The binder covered a mostly helical patch near the C-terminus of its target, together with the edge of a strand and an adjoining loop. The target was a nucleotidyltransferase domain-containing protein from a Candidatus Bathyarchaeota archaeon, possibly just one domain of it, and the binder was a 126-residue nanobody. Every structure and outcome here was computed, and none was measured in a laboratory.

Target sequence: MAKTGGQVRVTYPALSRRQVVERLRQAYRRLKIKLPVSKMILYGSYATGRYTAGSDIDLLVVYEGERREDAYKLVSSEIALPRLEPKVYTQREFNILISRSRKFAVTLNSEGVEIS

Starting nanobody: EVQLQASGGGLVQAGGSLRLSCAASGRTFSLYAMAWFRQAPGKEREFVTAISGSGDSTSYTDSVKGRFTISRDNAKNTVYLEMNSLKPEDTAVYYCATPRIPLDVLFPDEPQYGYWGQGTQVTVSS

This is the structural model for those sequences.
């Protein structure tokens, strides 16, 4: 994944699910200072334990208030996990998403890990 | 964790009324949809009704519509089921339940509920 050479080591095993959850919870506490996060939920293969070295870290982030242009960047920079794939929504945007996708709501409920 | 305590069951004559309560302990009660299920002797547990975290949305199974009313008091972390015009077929153990994740979705399906209260018995005599 990462280039070999010098002192930079390629991390062959992906971070474990436990390690990802720990890192996310630490980042959540820092992120709340900058963004009024109401929900942070890990889903997908890391949530179910079926991840591989190439798997994305699928993360839902919902925040209160009006849409902020910097929200995605704040989430990405504060967490700084490789292969992080955040979906960042206002509460209003999330309510619309859930109303239009019963399948996604079921997926989050069935396999999600609550970080927040 | 979320812990749920259902209460208020009892013996009542047909045509009578009864109010069940489900007290929740834990944080973020207002973020959770809450549901009532019931299980009659020898039958599978079935969905009765659900209410959104805010209380603005409700859903009822057909057999109780117009007779049962679900409501909630988020200041008291409690959901209520007011049952009127009770029939012998309403006899069951009633369970309150909430989804695994704090989503405000009224799931009608039992597998979507991860936290369950102890049941409370409702017996309707003819």
């Amino acid at each position: 994944m990462a280039k070999t050479g010098g002192q930079v080591r390629v991390t062959y095993p992906a971070l474990s699910r436990r390690q990802v959850v720990e890192r996310l919870r630490q980042a959540y506490r820092r992120l709340k200072i900058k963004l009024p996060v109401s929900k942070m939920i890990l889903y997908g293969s890391y949530a179910t334990g079926r991840y591989t070295a190439g798997s994305d870290i699928d993360l839902l982030v919902v925040y209160e208030g009006e849409r902020r242009e910097d929200a995605y960047k704040l989430v990405s920079s504060e967490i700084a996990l490789p292969r992080l794939e955040p979906k960042v929504y206002t509460q209003r945007e999330f309510n619309i998403l859930i109303s239009r996708s019963r399948k996604f709501a079921v997926t989050l409920n069935s396999e999600g890990v609550e970080i927040s | 964790e979320v812990q749920l305590q259902a209460s208020g069951g009892g013996l009542v004559q047909a045509g009578g009324s009864l109010r069940l309560s489900c007290a929740a302990s834990g944080r973020t009660f207002s973020l959770y949809a809450m549901a009532w299920f019931r299980q009659a002797p020898g039958k599978e547990r079935e969905f009765v009704t659900a209410i959104s975290g805010s209380g603005d949305s409700t859903s009822y199974t057909d057999s109780v519509k117009g007779r049962f009313t679900i409501s909630r008091d988020n200041a008291k972390n409690t959901v209520y089921l007011e049952m009127n015009s009770l029939k012998p077929e309403d006899t069951a153990v009633y369970y309150c339940a909430t989804p695994r994740i704090p989503l405000d979705v009224l799931f009608p399906d039992e597998p979507q509920y991860g936290y369950w209260g102890q049941g409370t018995q409702v017996t309707v005599s003819s």

Numbering ran sequentially along each chain, with no antibody scheme. At the start, the binder's contacts came from CDR3. Its R100 and Q112 made hydrogen bonds around the end of a target helix, while its I101, P102, L103 and F107 lay against the neighbouring surface. Each step edited the incumbent, the best design up to that point, and was compared with it.

Step 1, L106→R, was predicted to be severely damaging. The binder's L106 had no lasting contact with the target, yet the arginine variant could not be placed reliably. The contacts did not explain this.

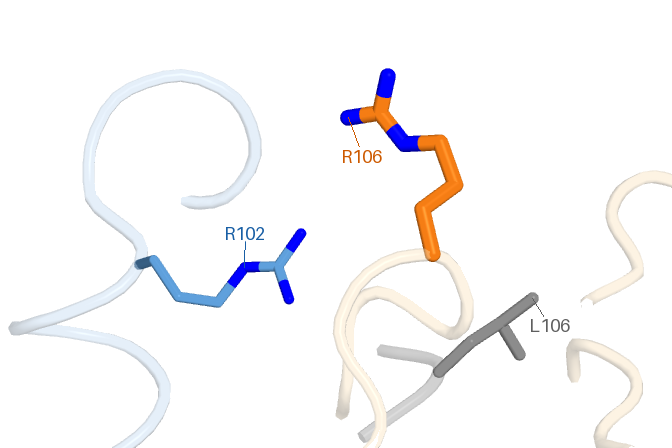
L106→R is overlaid on the earlier pose near target R102, with the old side chain gray, the new one orange and the target blue. Only one of the repeated predictions is pictured each time, with dashes for its possible hydrogen bonds; a bond that most other predictions lack is treated as absent in the text.

In step 2, I101→Q/L103→E scored far below the incumbent. The isoleucine had rested on target I41, N109 and G112, and the leucine on target F94, L108 and N109. No dependable pose remained. Polar groups probably suited this partly hydrophobic surface poorly, though neither edit could be blamed alone.

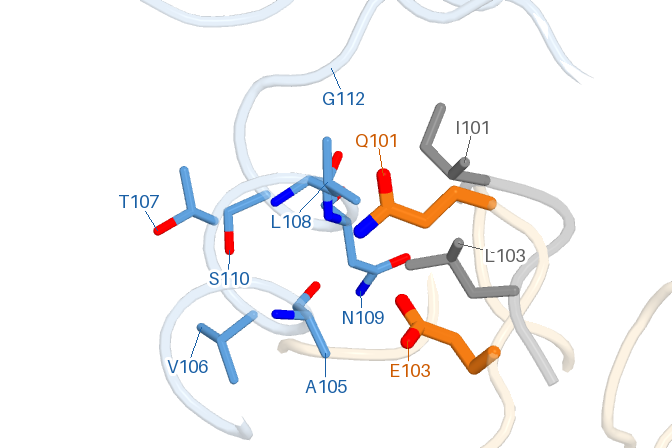
I101→Q/L103→E is overlaid on the earlier pose beside target L108, N109 and G112.

With Q112→S in step 3, predicted binding was weaker. The glutamine had touched target V106 and hydrogen-bonded to target N109 through both backbone and side chain. Serine left the binder's placement uncertain, perhaps because it was too short to make the same contacts.

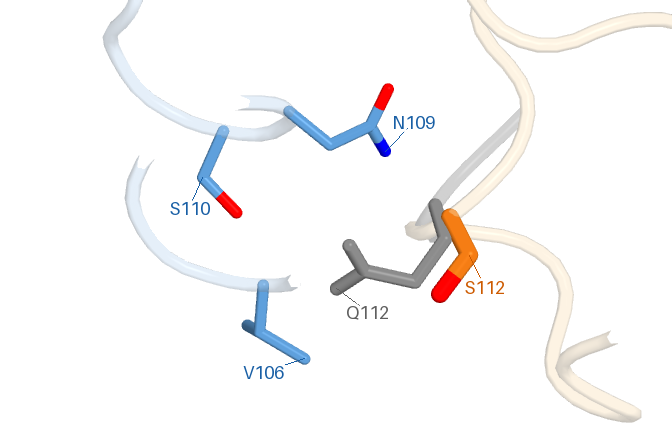
Q112→S is superimposed on the earlier pose with target V106, N109 and S110.

Step 4 introduced P102→Q/L103→P, and the variant was predicted to bind much more weakly. The binder's P102 had leaned on target E114, next to the hydrophobic contacts of its L103, and no clear binding mode survived. Shifting the proline along by a residue may have distorted the loop as well as removing the leucine's bulk.

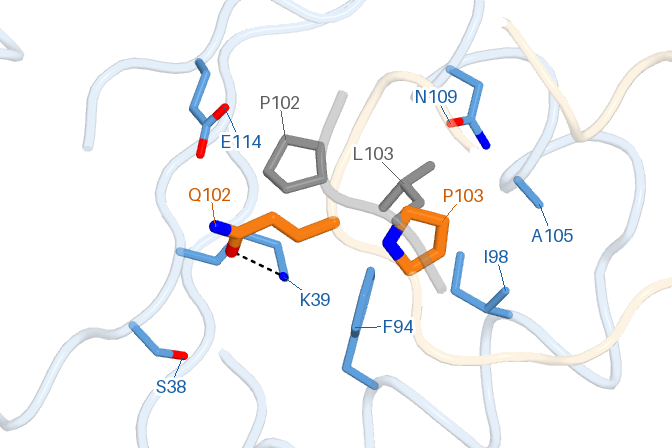
P102→Q/L103→P is shown with target F94, N109 and E114.

I101→E/L103→P, step 5, also scored far below the incumbent. Both nonpolar side chains beside target N109 were replaced, and the complex had no settled arrangement. Burying a carboxylate or constraining the backbone with proline could each have been costly.

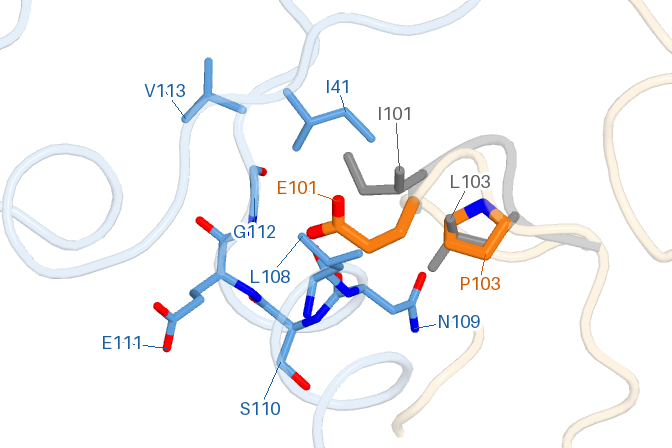
I101→E/L103→P is overlaid on the earlier pose near target I41, L108 and N109.

Step 6, G114→A, was predicted to be advantageous and was carried forward. This CDR3 position held no persistent target contact before or after, and the backbone hydrogen bond from binder I101 to target N109 was lost, so the contacts did not account for the gain. Alanine allows fewer backbone conformations than glycine and may have steadied the base of the loop.

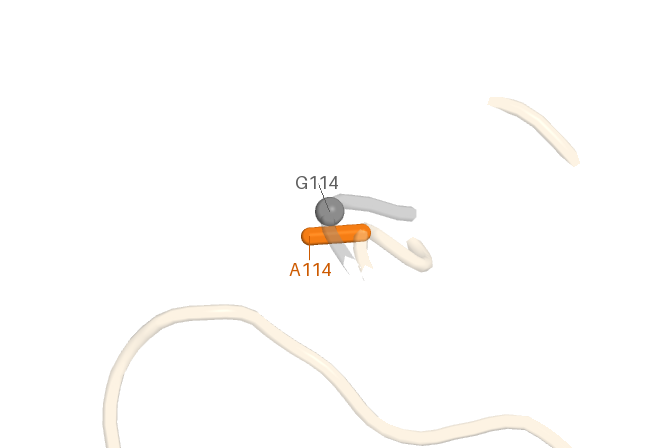
G114→A is shown with no target residue near enough to draw.

In step 7, Q112→I scored below the new incumbent. Isoleucine lay against target A105, V106 and N109 but lacked the glutamine's hydrogen bonds to N109. Nearby contacts shifted too: binder R100 and I101 gained backbone bonds to target N109, while R100 lost its bond to target G112 and binder L103 left target L108 and N109. Together with the serine result, this suggested that the position needed both reach and polarity.

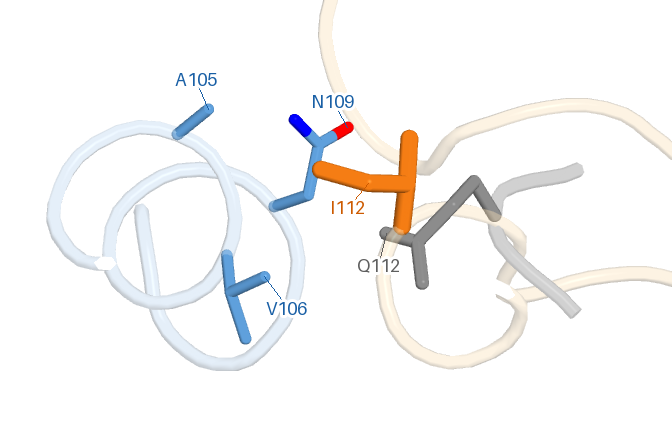
Q112→I appears beside target A105, V106 and N109.

Predicted binding was far weaker with Y32→R/L103→G in step 8. In the incumbent, Y32 of CDR1 hydrogen-bonded to target E114, and binder L103 sat against target L108 and N109. The variant had no trustworthy pose. Arginine could in principle pair with a glutamate, but glycine offered nothing to replace the leucine, and the two effects were not separated.

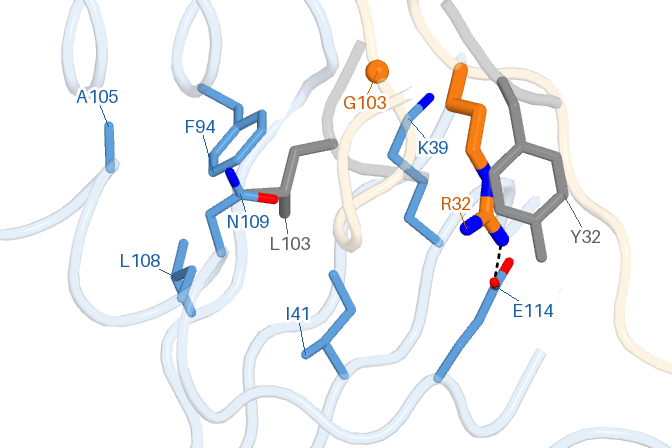
Y32→R/L103→G is shown with target L108, N109 and E114.

Step 9, F107→L, was predicted to be highly damaging. The phenylalanine had spanned A105, V106 and N109 on the target helix, whereas leucine reached only A105. Hydrophobicity alone seemed insufficient, and the broad ring probably covered this helical face better.

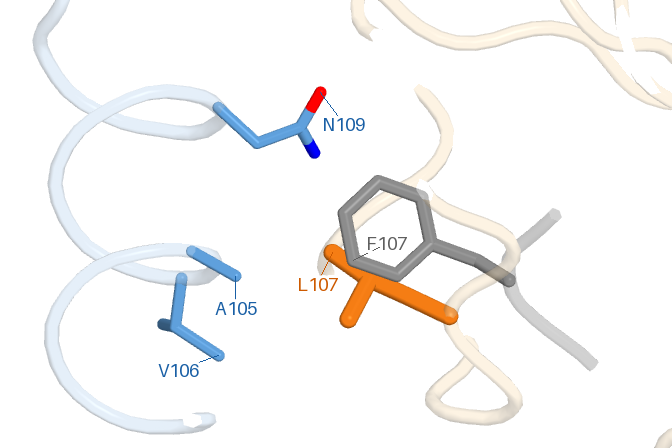
F107→L faces target A105, V106 and N109.

R100→V scored far below the incumbent in step 10. The arginine had hydrogen-bonded to the backbone of target N109, S110 and G112, and with valine the binder could not be positioned with confidence. The end of a helix exposes carbonyl oxygens, which likely suited a long hydrogen-bond donor and offered little to a short nonpolar group.

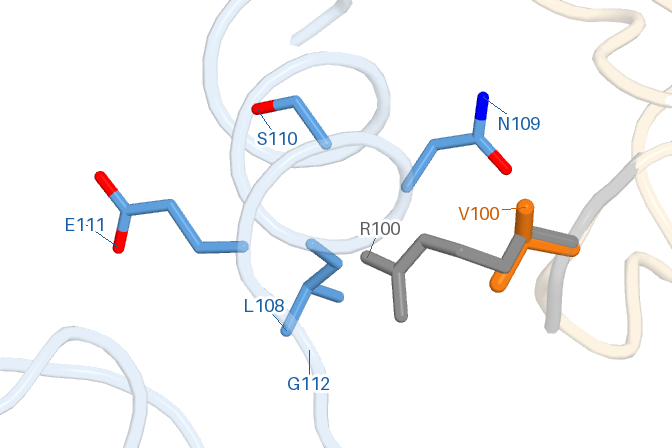
R100→V is superimposed on the earlier pose beside target N109, S110 and G112.

Step 11 combined D104→R/D109→N, and predicted binding was much weaker. Binder D104 had no regular partner on the target, but binder D109 had formed a salt bridge with target R102. No reliable pose emerged. Losing that pairing, or making the loop more positive overall, might have been responsible.

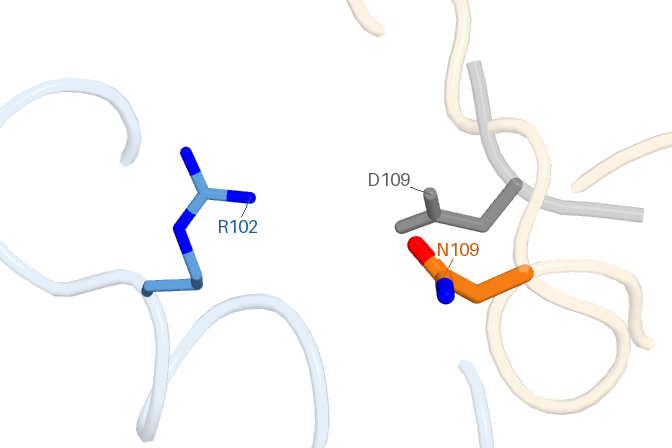
The binder's D109→N edit is shown with target R102.

In step 12, the L31→F variant was predicted to bind more weakly. Neither side chain at this CDR1 position kept in touch with the target, and binder L103 even gained a contact with target F94. The contacts left the decline unexplained.

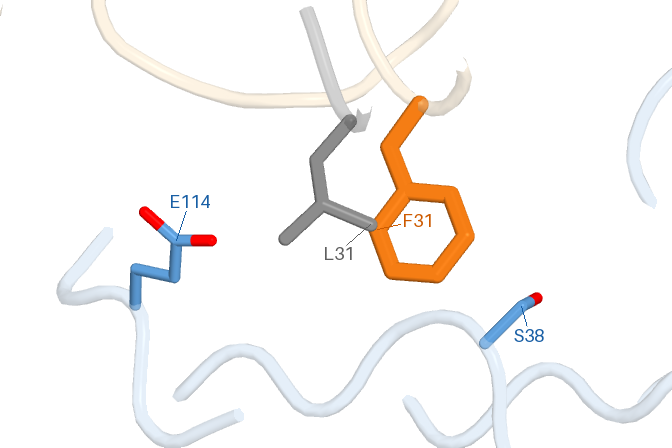
L31→F is drawn with target S38 and E114.

Step 13, I101→P, scored far below the incumbent. The isoleucine had been resting on target G112, and proline left no convincing pose. Its ring restricts the backbone and removes the amide hydrogen, which may have disturbed the loop right beside binder R100.

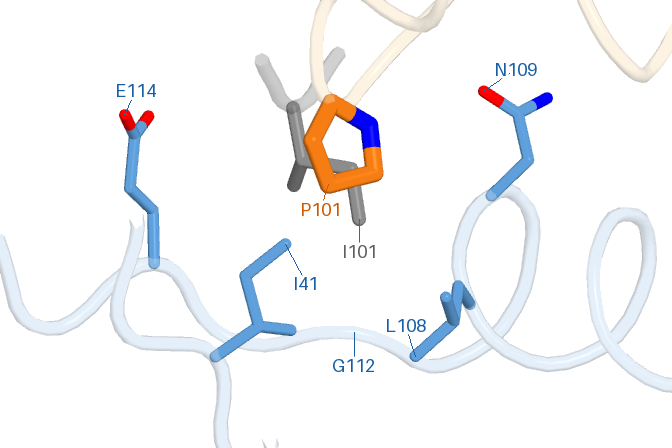
I101→P appears among target I41, N109 and G112.

I101→V, in step 14, was predicted to be damaging. Valine touched target N109 and made a backbone hydrogen bond to it, in place of the contact with target G112. Binder R100 gained a backbone bond to target N109 but lost its bond to target S110, and binder L103 slipped off target N109. Shortening the side chain by one carbon apparently reseated its neighbours less favorably.

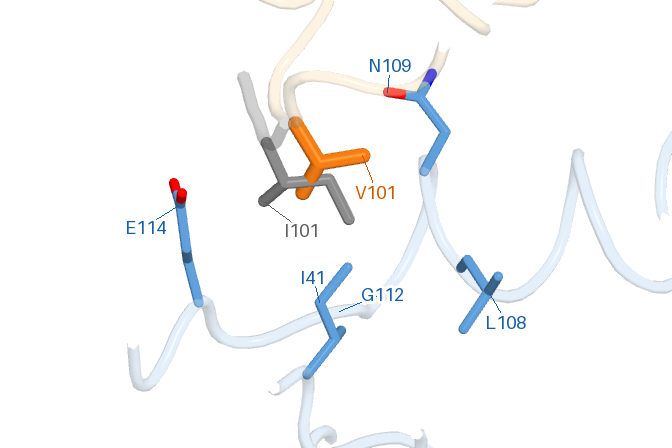
I101→V is shown near target I41, N109 and G112.

For R100→K/F107→Y in step 15, predicted binding was weaker. Lysine kept the hydrogen bond to the backbone of target G112 but not those to N109 and S110. Tyrosine only grazed target R102 and A105, and binder V105 lost contact with target I98. A single amine probably could not span the same acceptors as arginine, and the added hydroxyl may have displaced the ring, but each edit's share was unknown.

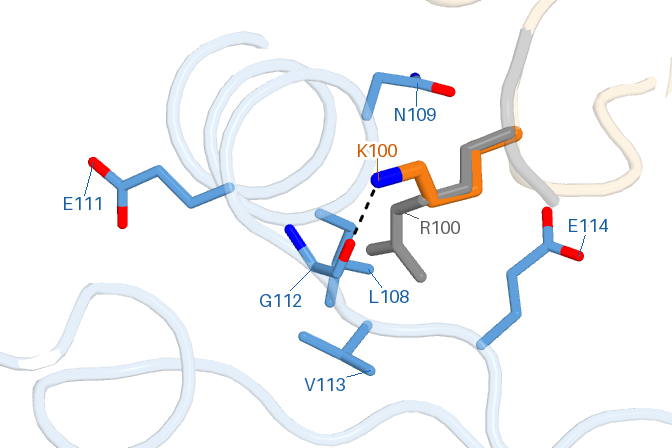
R100→K is shown near target N109 and G112, with the old binder overlaid on the new pose.

Step 16, I101→P/D104→H, was predicted to be severely damaging. The isoleucine had touched target G112, the aspartate had no stable contact, and the variant's placement was unresolved. Because the proline alone had already scored far below the same incumbent, little could be learned about the histidine.

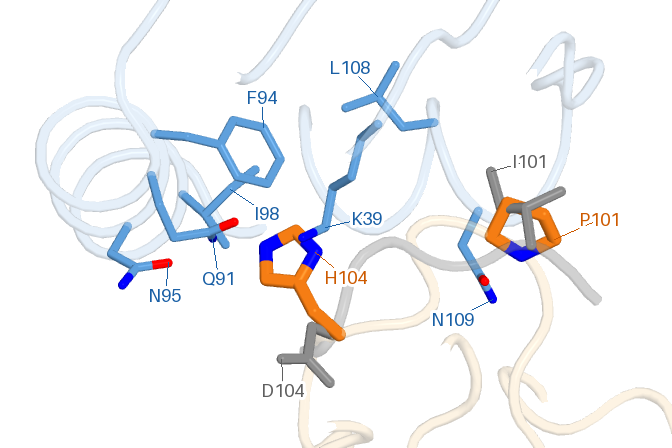
I101→P/D104→H is overlaid on the earlier pose with target F94, I98, L108 and N109.

In step 17, P102→S/P111→K gave a design predicted to bind more tightly, and both edits entered the incumbent. Where binder P102 had simply leaned on target E114, serine hydrogen-bonded to it through backbone and side chain. Binder position 111 had no sustained target contact as either residue. Offering an amide and a hydroxyl to the glutamate was a plausible source of the gain, although the serine was never tested alone.

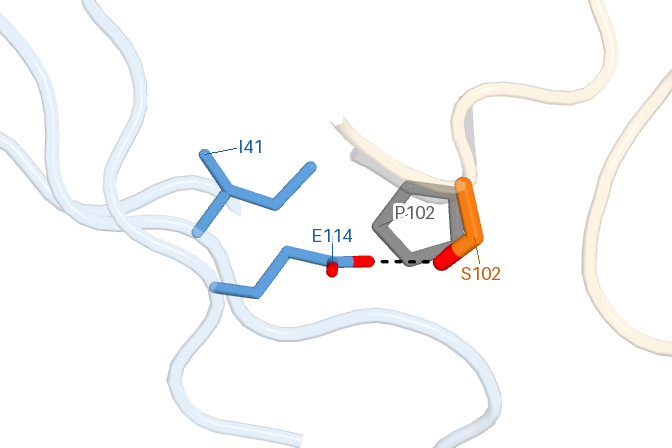
P102→S is drawn beside target I41 and E114.

Step 18, I101→L/L103→V, scored below that incumbent. Leucine at binder position 101 added target I41 and G112 to the existing contacts with N109 and E114, and the valine still met target L108 and N109. However, binder Y32 lost its hydrogen bond to target E114. That loss, or a looser fit of the smaller valine, may have outweighed the wider contact.

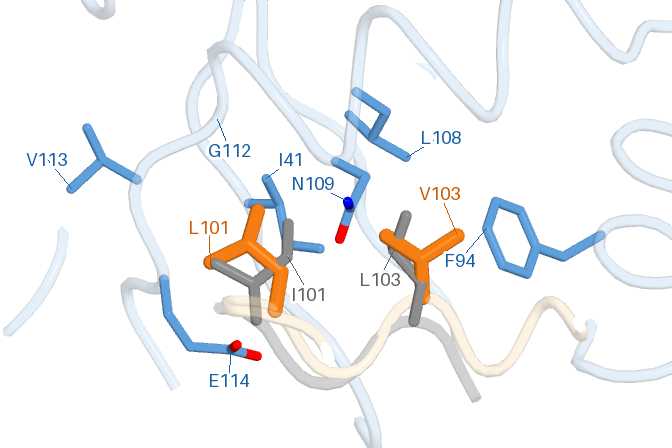
I101→L/L103→V is shown with target I41, L108, N109, G112 and E114.

The best design overall came from step 17 and carried P102→S/P111→K/G114→A. It scored far above the starting nanobody, and its interface was predicted with moderate confidence.

Final nanobody: EVQLQASGGGLVQAGGSLRLSCAASGRTFSLYAMAWFRQAPGKEREFVTAISGSGDSTSYTDSVKGRFTISRDNAKNTVYLEMNSLKPEDTAVYYCATPRISLDVLFPDEKQYAYWGQGTQVTVSS

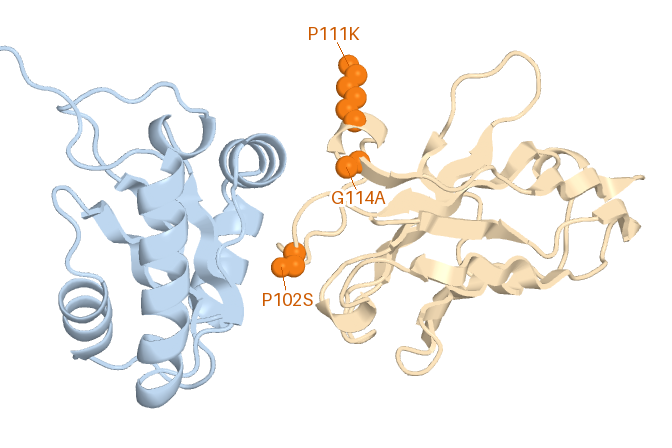
The whole final complex is shown with the target pale blue, the binder pale orange and the side chains changed from the start as orange spheres.

The predictions favored a CDR3 that surrounded target N109 and the end of its helix. On the binder, that meant arginine at 100 to reach the exposed target backbone, glutamine at 112 to hydrogen-bond to target N109, and phenylalanine at 107 to cover the helical face. Isoleucine was preferred at binder position 101, and leucine appeared to suit 103, though it was only ever changed alongside another residue. Target E114 was best met by hydrogen-bond donors, binder Y32 and S102, with the evidence again coming from paired edits. Away from the contacts, alanine was favored over glycine at binder position 114.

The predictions disfavored proline at binder position 101, smaller side chains at 100, 101, 107 or 112, and trading the glutamine's hydrogen bonds for nonpolar contact. Combinations that put acidic residues, proline or glycine into the binder's hydrophobic pair at 101 and 103 scored far lower, as did replacing its D104 and D109 together. Even binder L31 and L106, which made no lasting target contact, were better left as leucine than given the replacements tried.